# Fitting a helical minibinder to a Nocardia DUF1877 protein

A loop phenylalanine sits at the heart of this binding site, where side chains from the binder's third and fourth helices gather around its ring. The target is a DUF1877 family protein from Nocardia, and its partner is an 89-residue minibinder.

Target sequence: MGAVMSFSRVSTAELEMAMRHKDIAEEFLAGYEPSADDPSGYLDKAWGGLNYLLEAAGTGVDLFFTPTPLPIGEYNGWTAQEVARTAEILSKTPFSKLAEHYNGVRMVEAQVYPNLWGDTRNDGLGYLREYYTKLVAVFQHAAEHDAGLLQHFG

Starting binder sequence: MSKEEKKEALKYYFRKLIDLLRKFSKDNPEIQKKIDELEKKFDKKVDNLSSEQLEFSIRMVLQMIKLIEITGGSKYVMNRAIEKMSELL

A model of the two together, with the target as the first chain:
């Protein structure tokens, strides 16, 4: 069981309620179920490698330290404004631009979690490509709905 | 919370962040030097932060602590946290 990250679409109203009622927010959010038609925002363990590439490419997208953190227990909320800004950046950033910065040796030296990038038996780049597609989809879908995202570190 | 209460909270969580960073960087002199520089900057700047900056910094330090813990002290995460904390000051 490693550290995984996921995103779920959440309305601005739901985020505001969770921030206002922190004493019950985590329990409420644990029971929250977005639409079944939403794209999967599950990133598995890819989040560290994606953040490394997004930083190396100079995108300004930061999955670790958002400009407006909304910590709610095990969750971090992303406002609709941050989602829209990020979705716009991601729409202009094809994975090929990120792939230029992939270097398994350097990523292992930097200890990018989960530190498996140097093993040539792993398709680390293909793994990151797969989950980047999911990252873009969940941000784009939430932005289209003028919604925020609920980020979970599991 | 008053501004003074926010400042005391930030000092408390910043100390926790520093302790965590030092725990995971015992064999890394380069990171230890960065931690030393961050502490000096914090001591010089914390009294100048506005109420809004204090609140934002507390939220960010909590996120930094969480990420460092769940990665077991990933060097990449620690360096990003130090960099980000320095930018807040």
């Amino acid at each position: 069981m490693g550290a995984v990250m996921s995103f779920s679409r959440v309305s601005t109203a739901e985020l505001e309620m969770a921030m206002r009622h922190k004493d019950i927010a985590e329990e409420f959010l644990a029971g929250y179920e977005p639409s079944a038609d939403d794209p999967s925002g599950y990133l598995d363990k890819a989040w560290g490698g994606l953040n490394y590439l997004l930083e190396a490419a100079g995108t300004g997208v930061d999955l670790f330290f958002t400009p407006t953190p909304l910590p709610i227990g095990e969750y971090n909320g992303w406002t609709a404004q941050e989602v829209a800004r990020t979705a716009e950046i991601l729409s202009k950033t094809p994975f090929s631009k990120l792939a230029e910065h992939y270097n398994g040796v350097r990523m292992v030296e930097a200890q990018v979690y989960p530190n498996l990038w140097g093993d040539t038996r792993n398709d680390g780049l293909g793994y990151l490509r797969e989950y980047y597609t999911k990252l873009v989809a969940v941000f784009q879908h939430a932005a289209e709905h003028d919604a925020g995202l609920l980020q979970h570190f599991g | 919370m008053s501004k003074e209460e926010k400042k005391e909270a930030l000092k408390y969580y910043f100390r926790k962040l520093i302790d965590l960073l030092r725990k995971f960087s015992k064999d890394n002199p380069e990171i230890q030097k960065k931690i030393d520089e961050l502490e000096k900057k914090f001591d010089k700047k914390v009294d100048n932060l506005s109420s809004e900056q204090l609140e934002f910094s507390i939220r960010m330090v909590l996120q930094m602590i969480k990420l460092i813990e769940i990665t077991g002290g990933s060097k990449y995460v620690m360096n990003r946290a130090i960099e980000k904390m320095s930018e807040l000051l």

That phenylalanine is target Phe65. It forms an aromatic surface with Phe64, Trp47 and Phe153, bordered by the acidic Glu55, Asp62 and Glu74. All structures and binding outcomes here come from computation, not from measurement. Each variant is made from, and compared with, the best design so far, called the incumbent.

## Around the aromatic surface

The mutation I70W replaces a helix 3 isoleucine that rests against target Ala3 and Phe153. Predicted stability is essentially unchanged, so the starting design remains the incumbent. The tryptophan also reaches target Val4 and Trp47, but binder Phe56, Arg59 and Ala81 each give up some packing, which may offset the gain.

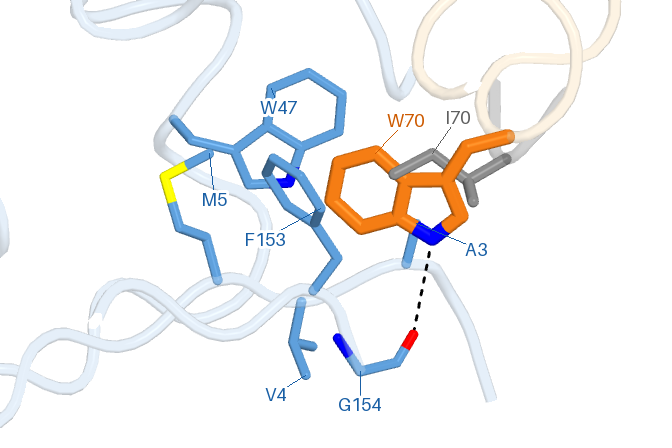
I70W near target Ala3, Trp47 and Phe153, with the old side chain gray, the new one orange and target residues blue. Only one of the repeated predictions is pictured each time, with dashes for its possible hydrogen bonds; the text goes by what most predictions agree on, which may be fewer bonds.

Q63T shortens a helix 3 glutamine that lies against target Phe65 and Asn76. This mutation is predicted to stabilize the complex, and the variant becomes the incumbent. Threonine keeps only the Phe65 contact, while binder Arg80 gains packing with target Phe64 and binder Phe56 loses its contacts. These shifts do not readily explain the benefit. Possibly a long, polar amide is costly to strip of water beside an aromatic ring.

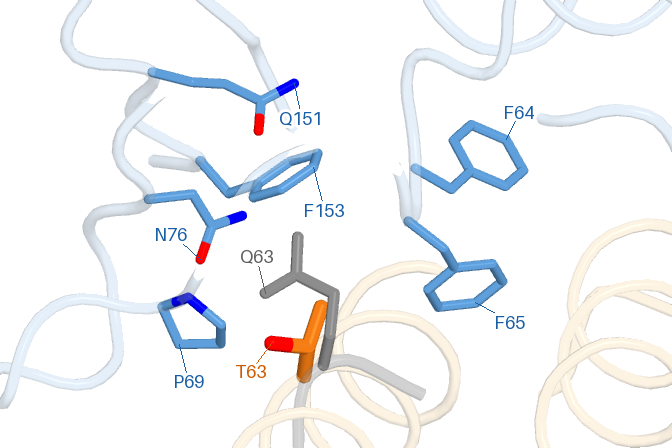
Q63T with target Phe65, Asn76 and Phe153.

On helix 4, A81N replaces an alanine that only grazes target Phe65. The change is predicted to destabilize the complex. Asparagine makes no closer contact, so it may bring a polar group toward a nonpolar surface for nothing in return.

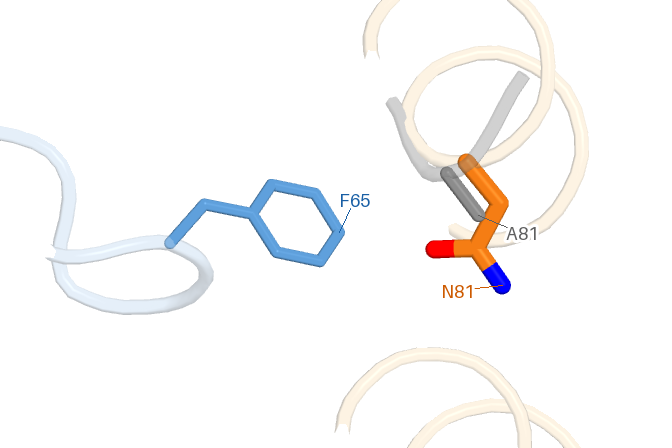
A81N beside target Phe65.

T63L exchanges the binder threonine touching target Phe65 for leucine. The modelled complex is about as stable as before, and Thr63 stays. Leucine touches both Phe65 and Phe153 of the target. Since two quite different side chains do equally well, the earlier gain may owe more to removing glutamine than to threonine itself.

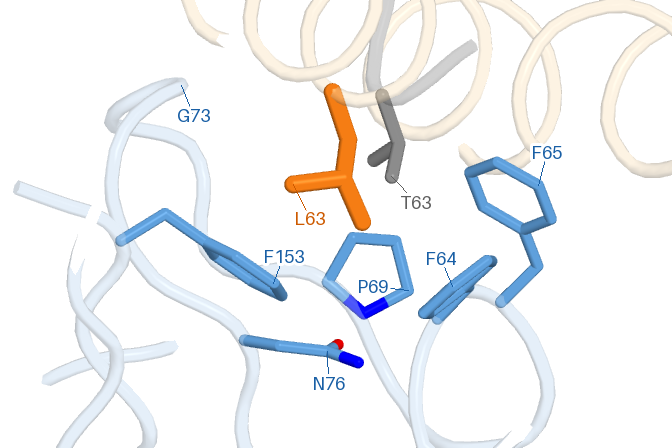
T63L with target Phe65, Asn76 and Phe153.

A81H puts a ring in place of the binder alanine at the edge of target Phe65. It is predicted to destabilize the complex. Histidine meets target Phe64 and Phe65, but binder Leu67 loses its hold on both, and on target Trp47. The ring appears to compete with existing packing, a reminder that a new contact can cost an old one.

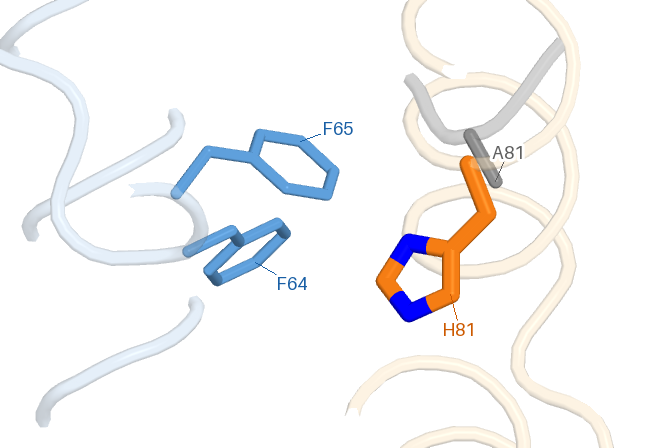
A81H beside target Phe64 and Phe65.

## The acidic borders and the rings between them

R80F replaces a helix 4 arginine that forms salt bridges with target Glu55 and Asp62 and leans on Phe64. The prediction is a strongly destabilized complex. Phenylalanine touches all of these residues and Phe65 too, but cannot pair with a charge. The likely cost is that the carboxylates lose their positive partner and face a nonpolar ring instead.

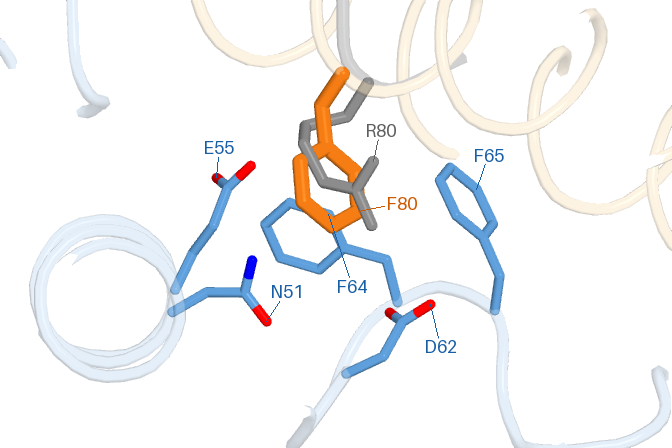
R80F among target Glu55, Asp62, Phe64 and Phe65.

In helix 3, L67T alters a leucine nestled among target Trp47, Phe64, Phe65 and Phe153. This substitution is predicted to destabilize the complex. Threonine keeps the phenylalanines but misses Trp47, and nearby binder Ile70 and Thr71 also lose some packing. A shorter, more polar side chain probably fills this hollow less well.

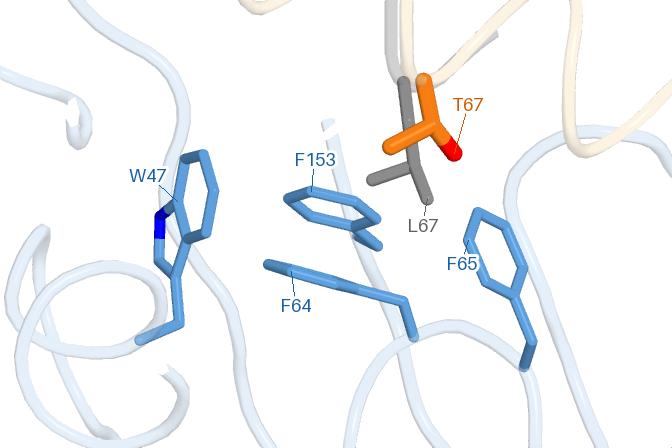
L67T among target Trp47, Phe64, Phe65 and Phe153.

K66H changes a helix 3 lysine that paired with target Glu74 in the starting design but has no lasting contact in the incumbent. Histidine is predicted to stabilize the complex, making Q63T+K66H the incumbent. Its ring lies against target Gly73, Glu74 and Phe153 and hydrogen bonds to the Phe153 backbone. Binder Phe56 and Arg59 also gain packing along the target loop from Pro67 to Leu70. A compact ring that can both pack and hydrogen bond seems to suit this spot better than a flexible lysine.

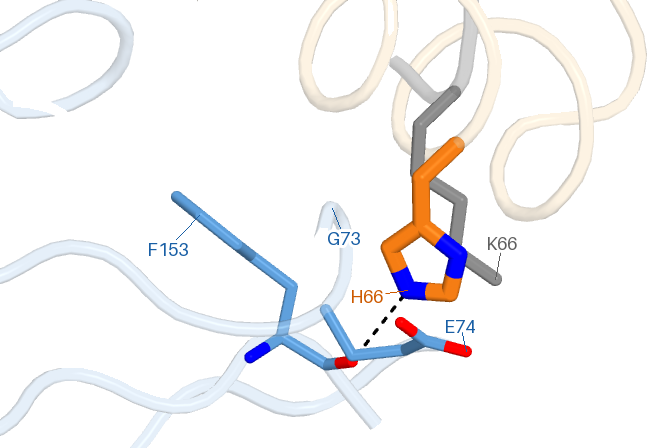
K66H with target Gly73, Glu74 and Phe153.

H66E swaps that histidine, with its packing and its bond to target Phe153, for glutamate. A less stable complex is predicted. Glutamate touches target Glu74 and bonds to its backbone, but leaves Gly73 and Phe153 and brings negative charges close together. Repulsion and lost packing probably both contribute.

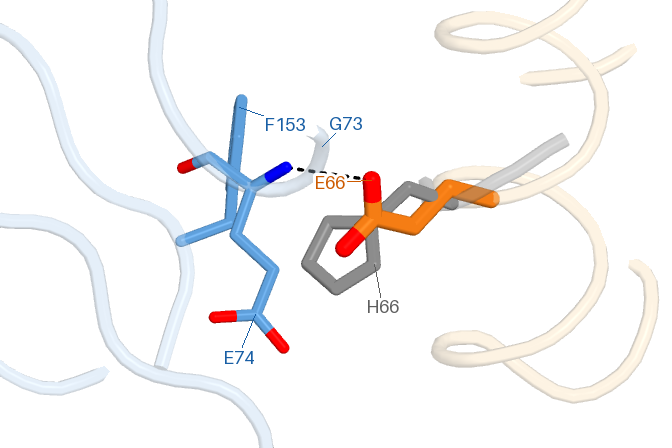
H66E beside target Gly73, Glu74 and Phe153.

L67P puts proline where the binder's leucine spans target Trp47, Phe64, Phe65 and Phe153. It is predicted to destabilize the complex severely. Of those contacts, only Phe153 survives, and binder Thr63 comes away from target Phe65. Proline also lacks the backbone NH needed for helical hydrogen bonding, so it may distort helix 3.

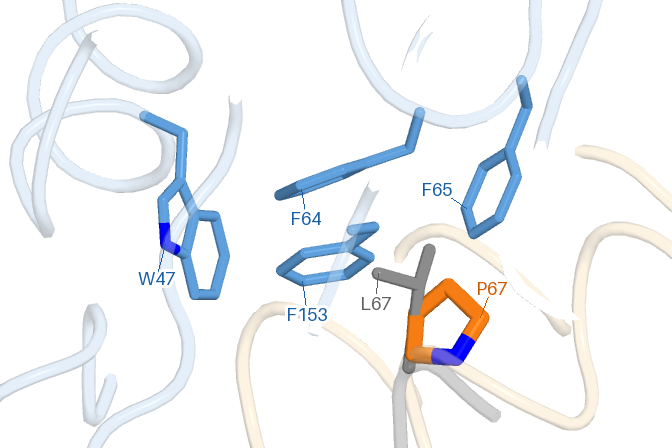
L67P with target Trp47, Phe64, Phe65 and Phe153.

L67F gives the same binder position, surrounded by the same target rings, an aromatic side chain of its own. The computed effect is to destabilize the complex. Phenylalanine retains the target phenylalanines and reaches Met5, yet loses Trp47. Every replacement tried for Leu67 misses that tryptophan, which suggests that shape matters here as well as hydrophobicity.

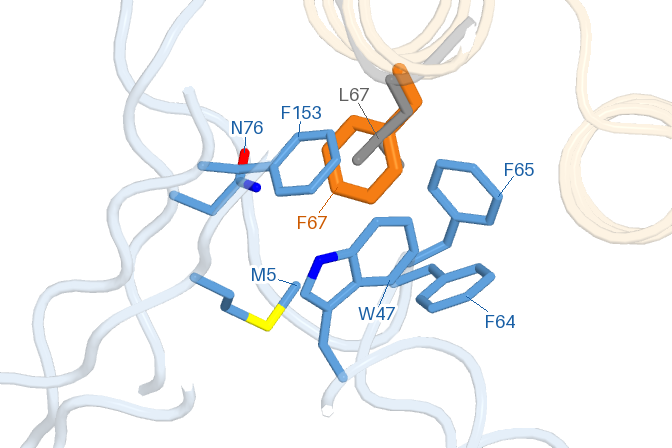
L67F among target Met5, Trp47, Phe64, Phe65 and Phe153.

## The flanks of the site

F56H alters a helix 3 phenylalanine lying over target Pro67 and Pro69. It is predicted to leave stability about where it was, and Phe56 is kept. Histidine touches only Pro69. The contacts of binder residue 56 come and go across variants, so they probably contribute little.

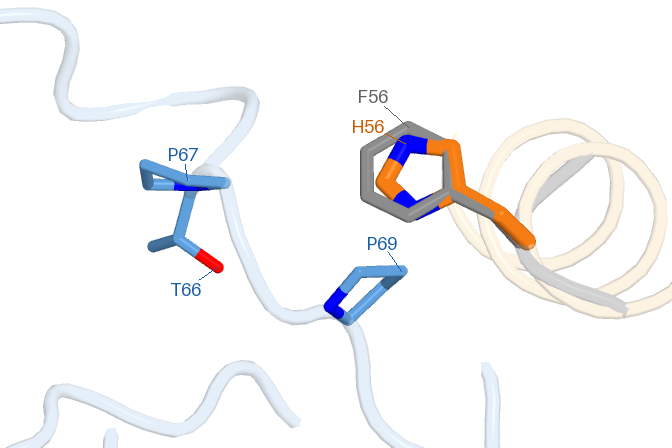
F56H beside target Thr66, Pro67 and Pro69.

Y76Q replaces a tyrosine near the start of helix 4. This residue packs with target Asn51, Tyr52, Phe64 and Val112, and hydrogen bonds to Asn51, Glu55 and the backbones of Tyr52 and Ala110. Glutamine is predicted to destabilize the complex. It finds backbone bonds to target Gly48 and Tyr113 and still touches Phe64 and Val112, but the tyrosine's hydrogen bonds are gone and binder Leu67 loses target Trp47 and Phe64. The new bonds apparently cannot replace a ring that combines broad packing with a polar tip.

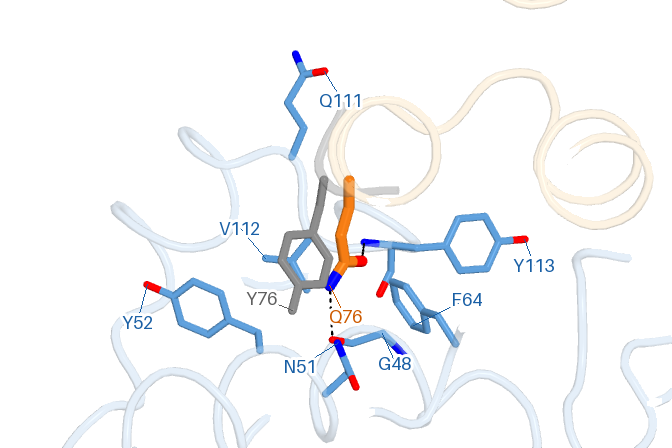
Y76Q with target Gly48, Asn51, Tyr52, Phe64, Val112 and Tyr113.

K75L changes the neighboring binder lysine, which hydrogen bonds with target Glu109 and Gln111 and rests on Ala110 and Gln111. The prediction is neutral, so the incumbent stands. Leucine keeps the packing without the hydrogen bonds, implying that those bonds add little net stability, perhaps because water competes for them.

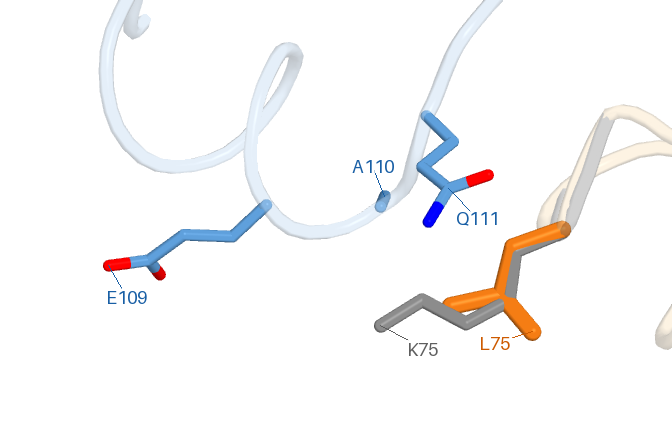
K75L beside target Glu109, Ala110 and Gln111.

H66D puts aspartate in place of the binder histidine that contacts target Gly73, Glu74 and Phe153. This mutation is predicted to destabilize the complex greatly. Aspartate holds no persistent contact with the target. It carries glutamate's charge on a shorter arm, so it may be repelled by Glu74 while failing to reach a compensating backbone bond.

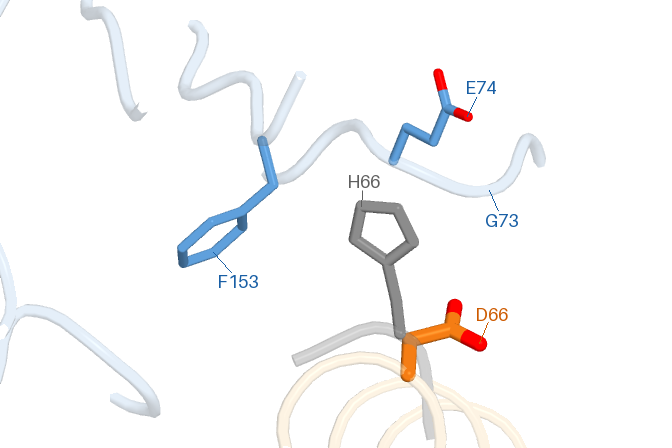
H66D with target Gly73, Glu74 and Phe153.

L62F enlarges a helix 3 leucine that just brushes target Pro71 and Gly73. No appreciable change in stability is predicted, and the leucine stays. The ring settles against Pro71, a contact that may be too peripheral to matter.

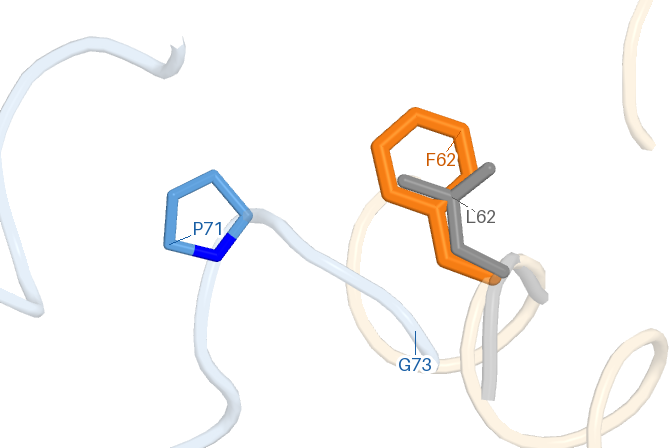
L62F near target Pro71 and Gly73.

## The interface as a whole

The best design is Q63T+K66H, whose mutations together are predicted to stabilize the complex greatly relative to the start.

Final binder sequence: MSKEEKKEALKYYFRKLIDLLRKFSKDNPEIQKKIDELEKKFDKKVDNLSSEQLEFSIRMVLTMIHLIEITGGSKYVMNRAIEKMSELL

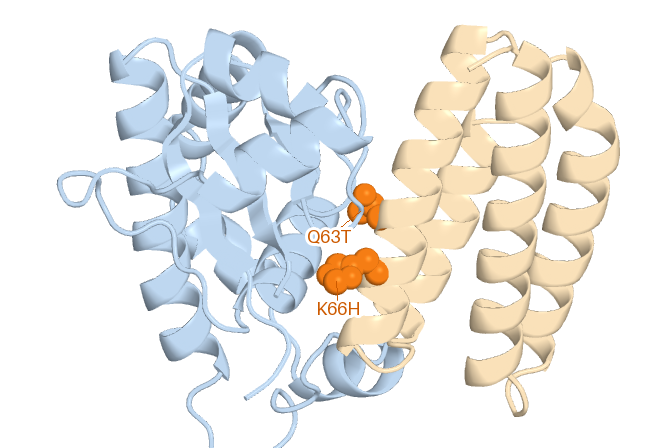
The final complex, with the target pale blue, the binder pale orange and the side chains of binder Thr63 and His66 as orange spheres.

The predictions favor a close nonpolar fit over the target's aromatic surface, with matched polar groups around it. On helix 3, that means leucine at 67, reaching target Trp47 as well as the phenylalanines, and histidine at 66, packing and bonding to the target backbone. Threonine or leucine is preferred to glutamine at 63. On helix 4, the models favor tyrosine at 76, arginine at 80 opposite target Glu55 and Asp62, and a small alanine at 81. Binder Met60, Met64, Thr71 and Val77 also cover target rings, though their importance is untested.

Binder positions 56, 62, 70 and 75 tolerate the mutations tried without predicted gain. The predictions argue against an acid at 66, a larger polar residue at 81, and removing the charge at 80 or the phenol at 76. At 67 they disfavor both a shorter and a bulkier side chain, and proline most of all.